The target is the fungal small ribosomal subunit protein bS6m.

Target sequence: MPLYELIGIVRPGKIAEVREIAKTTSTLILNAGGVIRGITNWGTFLLPSPQRRHNAVYHFGHHFIVRFDSSSRTQHAVRRTLGLDPRMIRYSVVKMGSTLDEIKDVAGKAEWAPRPGKI

Starting nanobody, numbered sequentially along the chain: DVQLVESGGGLVHPGGSLRLSCAASGRTSSLIEMGWFRQAPGKDREFVAAILEMLDLTYYADSVQGRFTISRDNDKNSVYLQMNSLKPEDTAVYYCAASTEVRRPRNEKYYQYWGRGTQVTVSS

The two are predicted to dock like this:
Amino acid sequence: MPLYELIGIVRPGKIAEVREIAKTTSTLILNAGGVIRGITNWGTFLLPSPQRRHNAVYHFGHHFIVRFDSSSRTQHAVRRTLGLDPRMIRYSVVKMGSTLDEIKDVAGKAEWAPRPGKI
Amino acid sequence: DVQLVESGGGLVHPGGSLRLSCAASGRTSSLIEMGWFRQAPGKDREFVAAILEMLDLTYYADSVQGRFTISRDNDKNSVYLQMNSLKPEDTAVYYCAASTEVRRPRNEKYYQYWGRGTQVTVSS
């Protein structure tokens, strides 16, 4: 199974929305036989440029990261699910590797609350 | 390396409650999942509960659903199992387990680190 990294940007204001989106994403991956390697909560910070989503313009977004192994089909299902969520400002999924040697040393962490001095 | 230490076991009457704790130490920053398994005398070890840390995504064995609650401490690398409405069939050694990844939370073979266990006895 290839290793992917999802970076999601959620509308700011409610941590519960970010947690629910990450939970939905993780559940989808696990139900399809995938693996969760790490979940990171980067918190809310200024976007490089304002982003329009539906009827709102966002200057800030709550960033979270999920590293996971899945099939390509599962990864596309994740993209589809996130693309339909009106709370999502933006997301990207990057394929990190697909061979054992490429992915065996990638560390996974669960880090939900960012700490001062860490980006 | 990761070390897990269970505590909170003991003797309790049927219908009583116990709270188990599991403290993780060492290189804990890579842990993403913690869970509880149990083994009664003469039986195979069985899944009890698991939590994907930080998301509070939880899994329970059918036999404990609604009676046991797994939770974590935001400030510590500790996981708890609140056991309510205890029954004699809950008598077992309870083991804490942890993993650096989440695959099949109910399958013990995917947990990398294990504690030494704590005895829970439910008896009159």

All structures and binding outcomes here are computational estimates, and none has been measured.

## Variant 1: L57H

For L57H, the computed result is much weaker binding than that of the starting design. The binder's L57, in CDR2, packs against K23 on a target helix, whereas the histidine variant cannot be placed reliably on the target. Leucine can rest against the hydrocarbon stem of a lysine, and a polar, rigid imidazole ring may do so less well.

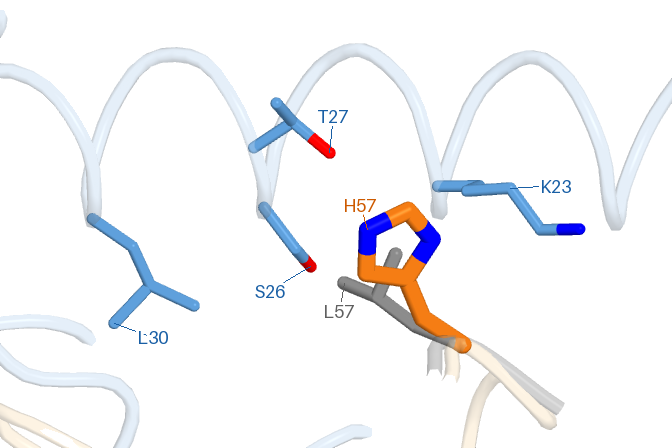
L57H, overlaid on the earlier design's pose, near target K23, S26, T27 and L30, with the old side chain gray, the new one orange and target residues blue. Dashes in these pictures mark polar contacts in a single prediction; the text counts only contacts that most of the models share.

## Variant 2: L52Y

Judged against the best design so far, L52Y sharply diminishes predicted binding. L52 of CDR2 only grazes target S26 and I39, and tyrosine leaves the complex without a dependable model. Lying close to both helix and strand, this position may lack room for a large ring with a polar tip.

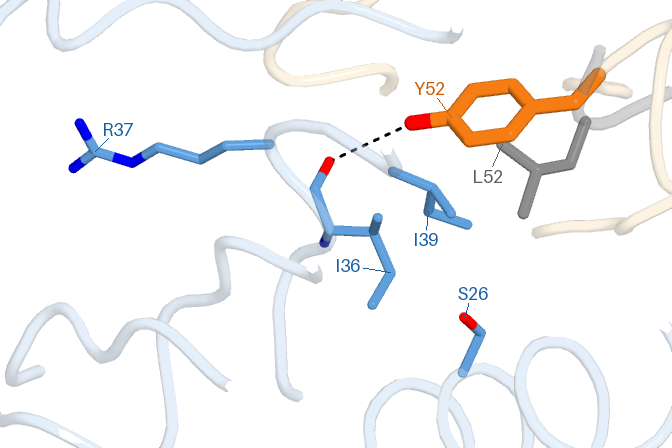
L52Y beside target S26, I36, R37 and I39.

## Variant 3: I32S and L55I

Carrying I32S and L55I, the nanobody is predicted to be a far weaker binder. I32 in CDR1 packs against target G38, while L55 in CDR2 spans target A22, K23 and I39. No convincing bound arrangement emerges for the variant. Serine removes nonpolar surface at one position and isoleucine moves a branch nearer the backbone at the other, so either could be responsible.

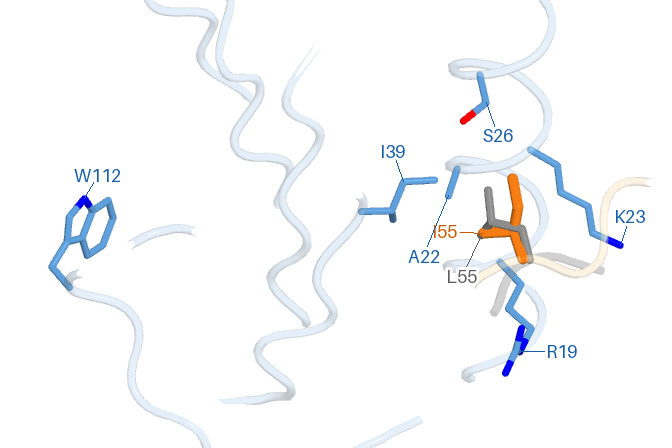
L55I with target R19, A22, K23, S26, I39 and W112.

## Variant 4: Y59F and R103F

The model suggests that Y59F with R103F leaves affinity far lower than before. Y59 in CDR2 brushes target L30, and R103 in CDR3 lies against target V35. With phenylalanine at both positions, the binder's placement becomes uncertain. The pair removes a hydroxyl and a positive charge, and their effects cannot be separated, but adding hydrophobic character near nonpolar target residues is evidently not enough.

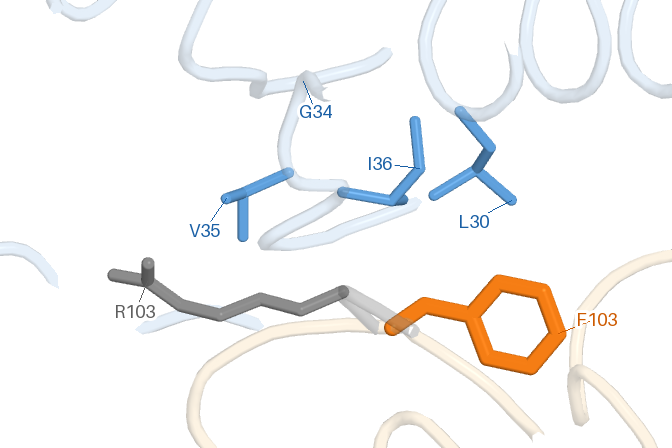
R103F, superimposed on the earlier design's pose, near target L30, G34, V35 and I36.

## Variant 5: T100G

After T100G, the binder is expected to bind much more loosely. T100 in CDR3 makes only marginal contact with target R37, yet the glycine variant has no well-defined pose. So light a contact hardly explains the loss. Threonine may instead help shape the loop that presents binder residues 101 to 103 to the target strand.

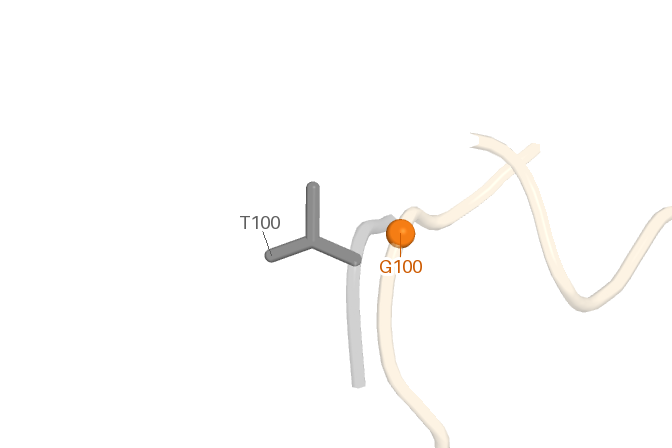
Close-up of T100G, with no target residue near enough to be drawn.

## Variant 6: D56G

Computed binding is much weaker for D56G. D56 sits between the binder's L55 and L57 and skims target K23, and without its side chain no reliable complex is found. Glycine may loosen this stretch of CDR2, and it also removes a negative charge near the lysine. The faint original contact does not establish either explanation.

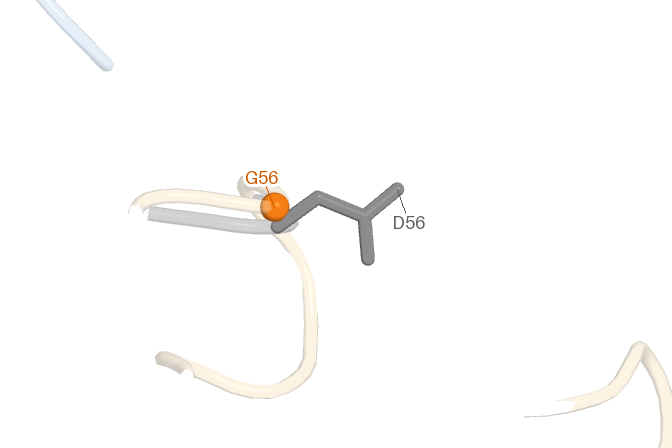
Close-up of D56G, where no target residue lies within drawing range.

## Variant 7: M54L and T100W

Relative to the best design so far, M54L and T100W together greatly reduce predicted binding. M54 of CDR2 lightly touches target R19, as T100 does target R37, and the variant fails to settle into a credible pose. Leucine is less adaptable than methionine, and tryptophan is far bulkier than threonine. Position 100 has already proved sensitive, but neither change is isolated here.

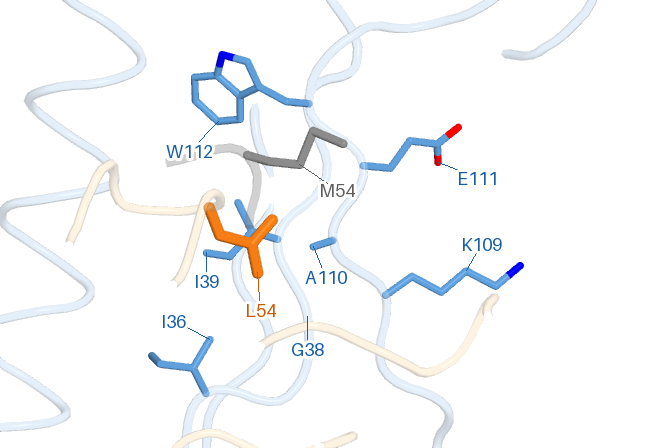
M54L, laid over the earlier design's pose, with target I36, G38, I39 and K109 through W112.

## Variant 8: L31I

With L31I, the nanobody is expected to be a much weaker binder. L31 in CDR1 has no persistent contact with the target, yet this conservative change leaves the binding geometry unresolved. The contacts offer no explanation, although an indirect effect on CDR1 shape is possible.

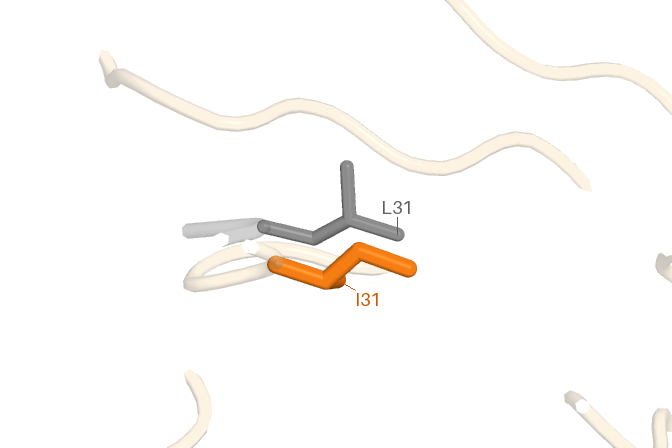
Close-up of L31I, with no target residue close enough to appear.

## Variant 9: L52R

Modelling indicates that L52R lowers affinity steeply. The leucine's light contacts with target S26 and I39 give way to a complex that cannot be modelled with confidence. Arginine, like tyrosine, is larger and more polar than leucine, which suggests that this position needs a compact, nonpolar side chain.

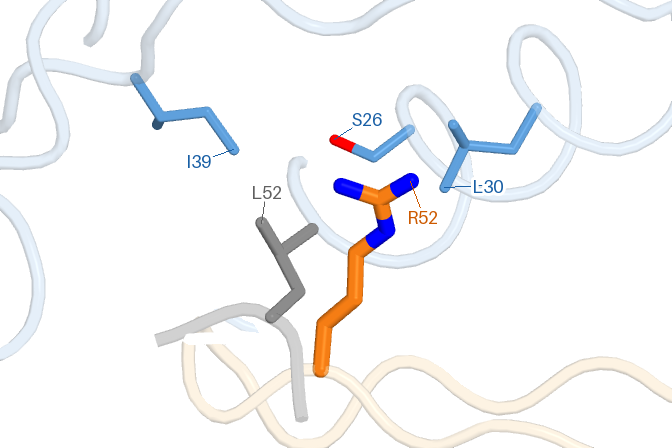
L52R next to target S26, L30 and I39.

## Variant 10: L57Y

Following L57Y, predicted binding is far looser. Leucine packs on target K23, whereas tyrosine, like histidine before it, yields no trustworthy pose. Both replacements are flat rings bearing polar groups, so this spot on the helix appears better suited to an aliphatic side chain.

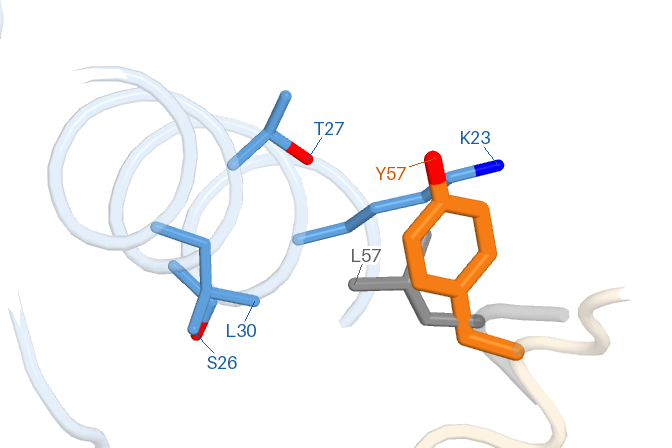
L57Y alongside target K23, S26, T27 and L30.

## Variant 11: L52I

Computed binding is tighter with L52I, and the change is carried forward. Leucine grazes target S26 and I39, while isoleucine grazes L30 and I39. The contacts remain light, but a polar neighbour is exchanged for a nonpolar one. Isoleucine keeps the size and hydrophobicity that tyrosine and arginine abandon, and its branching may fit better between helix and strand.

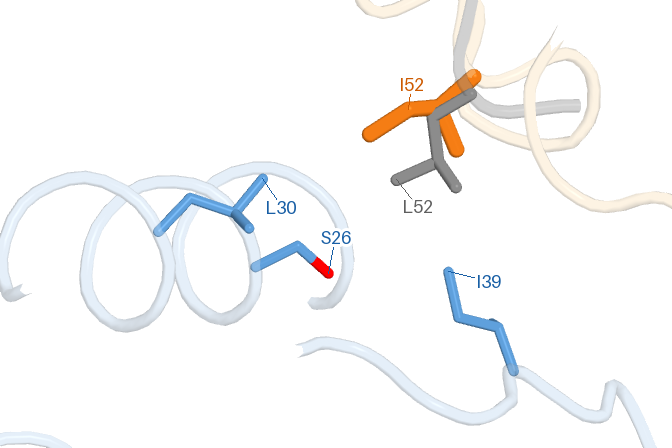
L52I with target S26, L30 and I39.

## Variant 12: I32L

Compared with the best design so far, which now contains I52, I32L improves predicted binding and is retained. In this background I32 packs against target G38 and I39, whereas L32 packs against I36 and R37. The binder's E101 also gains contact with target R37. Leucine branches farther from the backbone, which may let it reach along the strand to the nonpolar I36 without adding bulk.

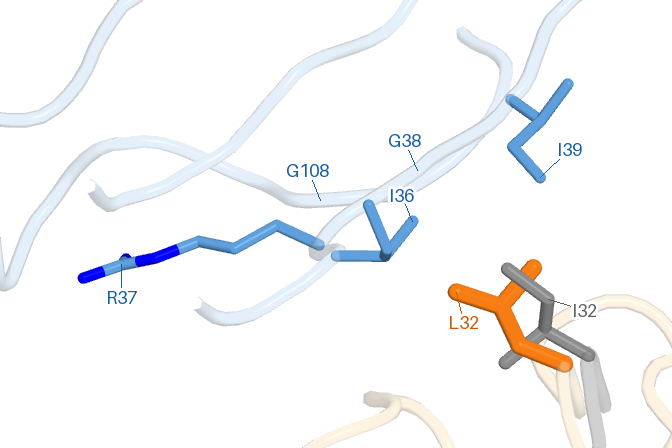
I32L near target I36, R37, G38, I39 and G108.

## Variant 13: L32F and M54W

Bearing L32F and M54W, the nanobody is modelled as a far weaker binder than the best design so far. Before the changes, L32 rests on target I36 and R37, and M54 now packs against target I39 and K118. Afterwards, no dependable pose is obtained. Two larger, rigid aromatic side chains may crowd the strand, though the result does not show which matters more.

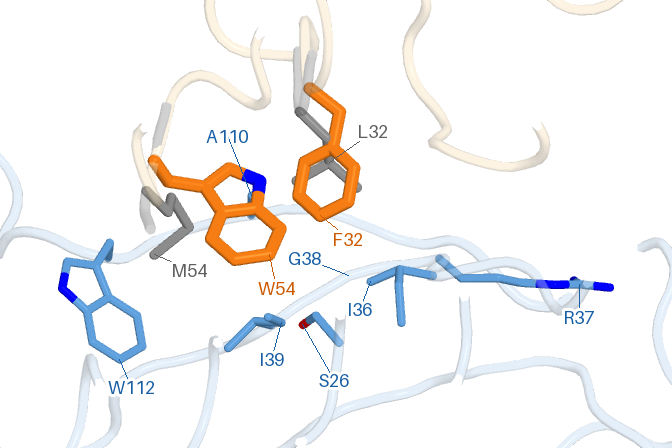
M54W and L32F with target S26, I36, R37, G38, I39, A110 and W112.

## Variant 14: T100D

According to the model, T100D leaves affinity lower than before, so threonine stays. Aspartate touches target R37 only faintly, just as threonine does. Elsewhere, the binder's E101 loses its packing against R37, and L32 gains contact with target G38. An acid near an arginine thus brings no evident benefit. Together with the glycine result, this suggests that threonine matters mainly for the arrangement of CDR3.

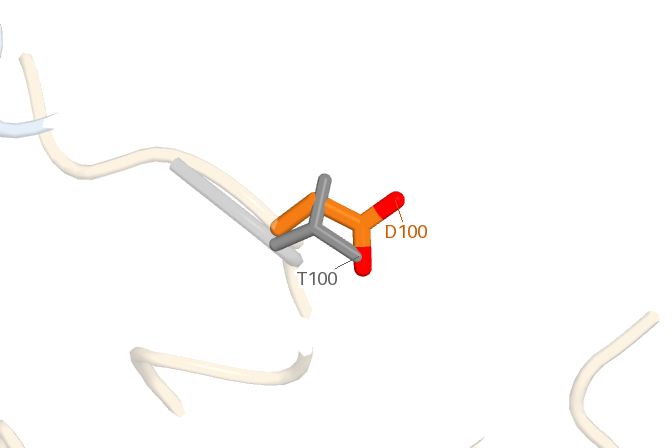
Close-up of T100D, with no target residue sufficiently near to be shown.

## Variant 15: D56E and E101Y

After D56E and E101Y, the binder is predicted to bind more tightly, and both changes are kept. E56 preserves the negative charge and the glancing contact with target K23, both provided by aspartate and neither available to glycine. In CDR3, E101 packs against target V35 and R37, while Y101 packs against V35 alone. An aromatic ring plausibly covers valine better than a carboxylate does, but the gain cannot be assigned to either change individually.

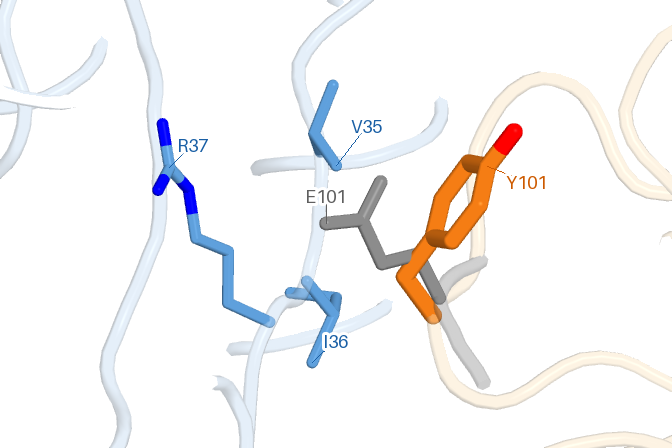
E101Y beside target V35, I36 and R37.

## Variant 16: L55M

For L55M, computed binding is weaker than for the best design so far, and leucine is kept. L55 here packs against target A22 and I39. Methionine retains these neighbours and also reaches K23 and S26, so lost contacts do not explain the outcome. Its flexible chain may cost more to immobilize, or may fill the space between helix and strand less snugly.

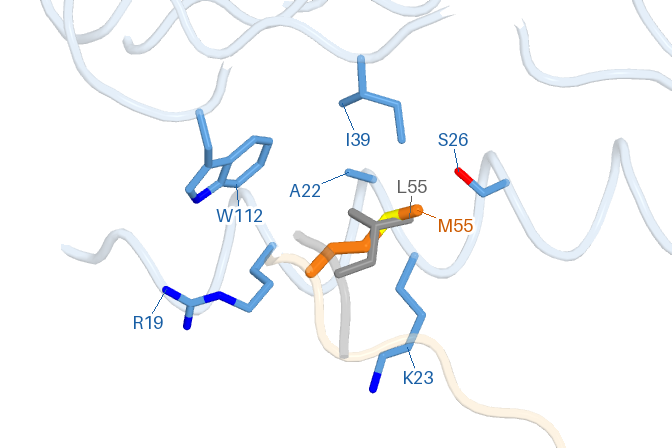
L55M among target R19, A22, K23, S26, I39 and W112.

## Final design and target preferences

The best design overall is variant 15, which carries I32L, L52I, D56E and E101Y. It is predicted to bind far better than the starting nanobody, and its interface is modelled with confidence.

Final sequence: DVQLVESGGGLVHPGGSLRLSCAASGRTSSLLEMGWFRQAPGKDREFVAAIIEMLELTYYADSVQGRFTISRDNDKNSVYLQMNSLKPEDTAVYYCAASTYVRRPRNEKYYQYWGRGTQVTVSS

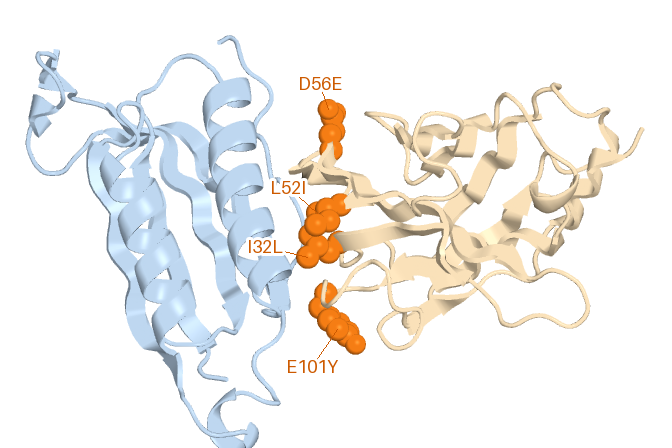
The final complex, with the target pale blue, the binder pale orange and side chains that differ from the start shown as orange spheres.

The predictions favor a binder that covers the target's helix and nearby strand with mostly nonpolar side chains of well-matched shape. In CDR2, L57 lies on target K23, L55 bridges target A22 and I39, and M54 rests on I39. In CDR1, L32 packs against target I36. In CDR3, Y101 and R103 lie against target V35, while V102 packs on target L30 and forms a backbone-to-backbone hydrogen bond with target I36.

Among the binder residues compared singly, the predictions favor leucine at 32, 55 and 57, and isoleucine at 52. Tyrosine at 101 and glutamate at 56 are supported only as a pair. M54, Y59 and R103 are replaced only alongside other changes, and V102 is never varied, so their individual requirements remain open. Positions with little direct contact also matter, with the models preferring leucine at 31, threonine at 100 and an acidic side chain over glycine at 56.

The predictions argue against large or polar residues at 52, rings at 57, methionine at 55, isoleucine at 31, and glycine or aspartate at 100. Extra bulk or a wider spread of contacts does not by itself improve computed binding, whereas a shift in branching between leucine and isoleucine can move it in either direction.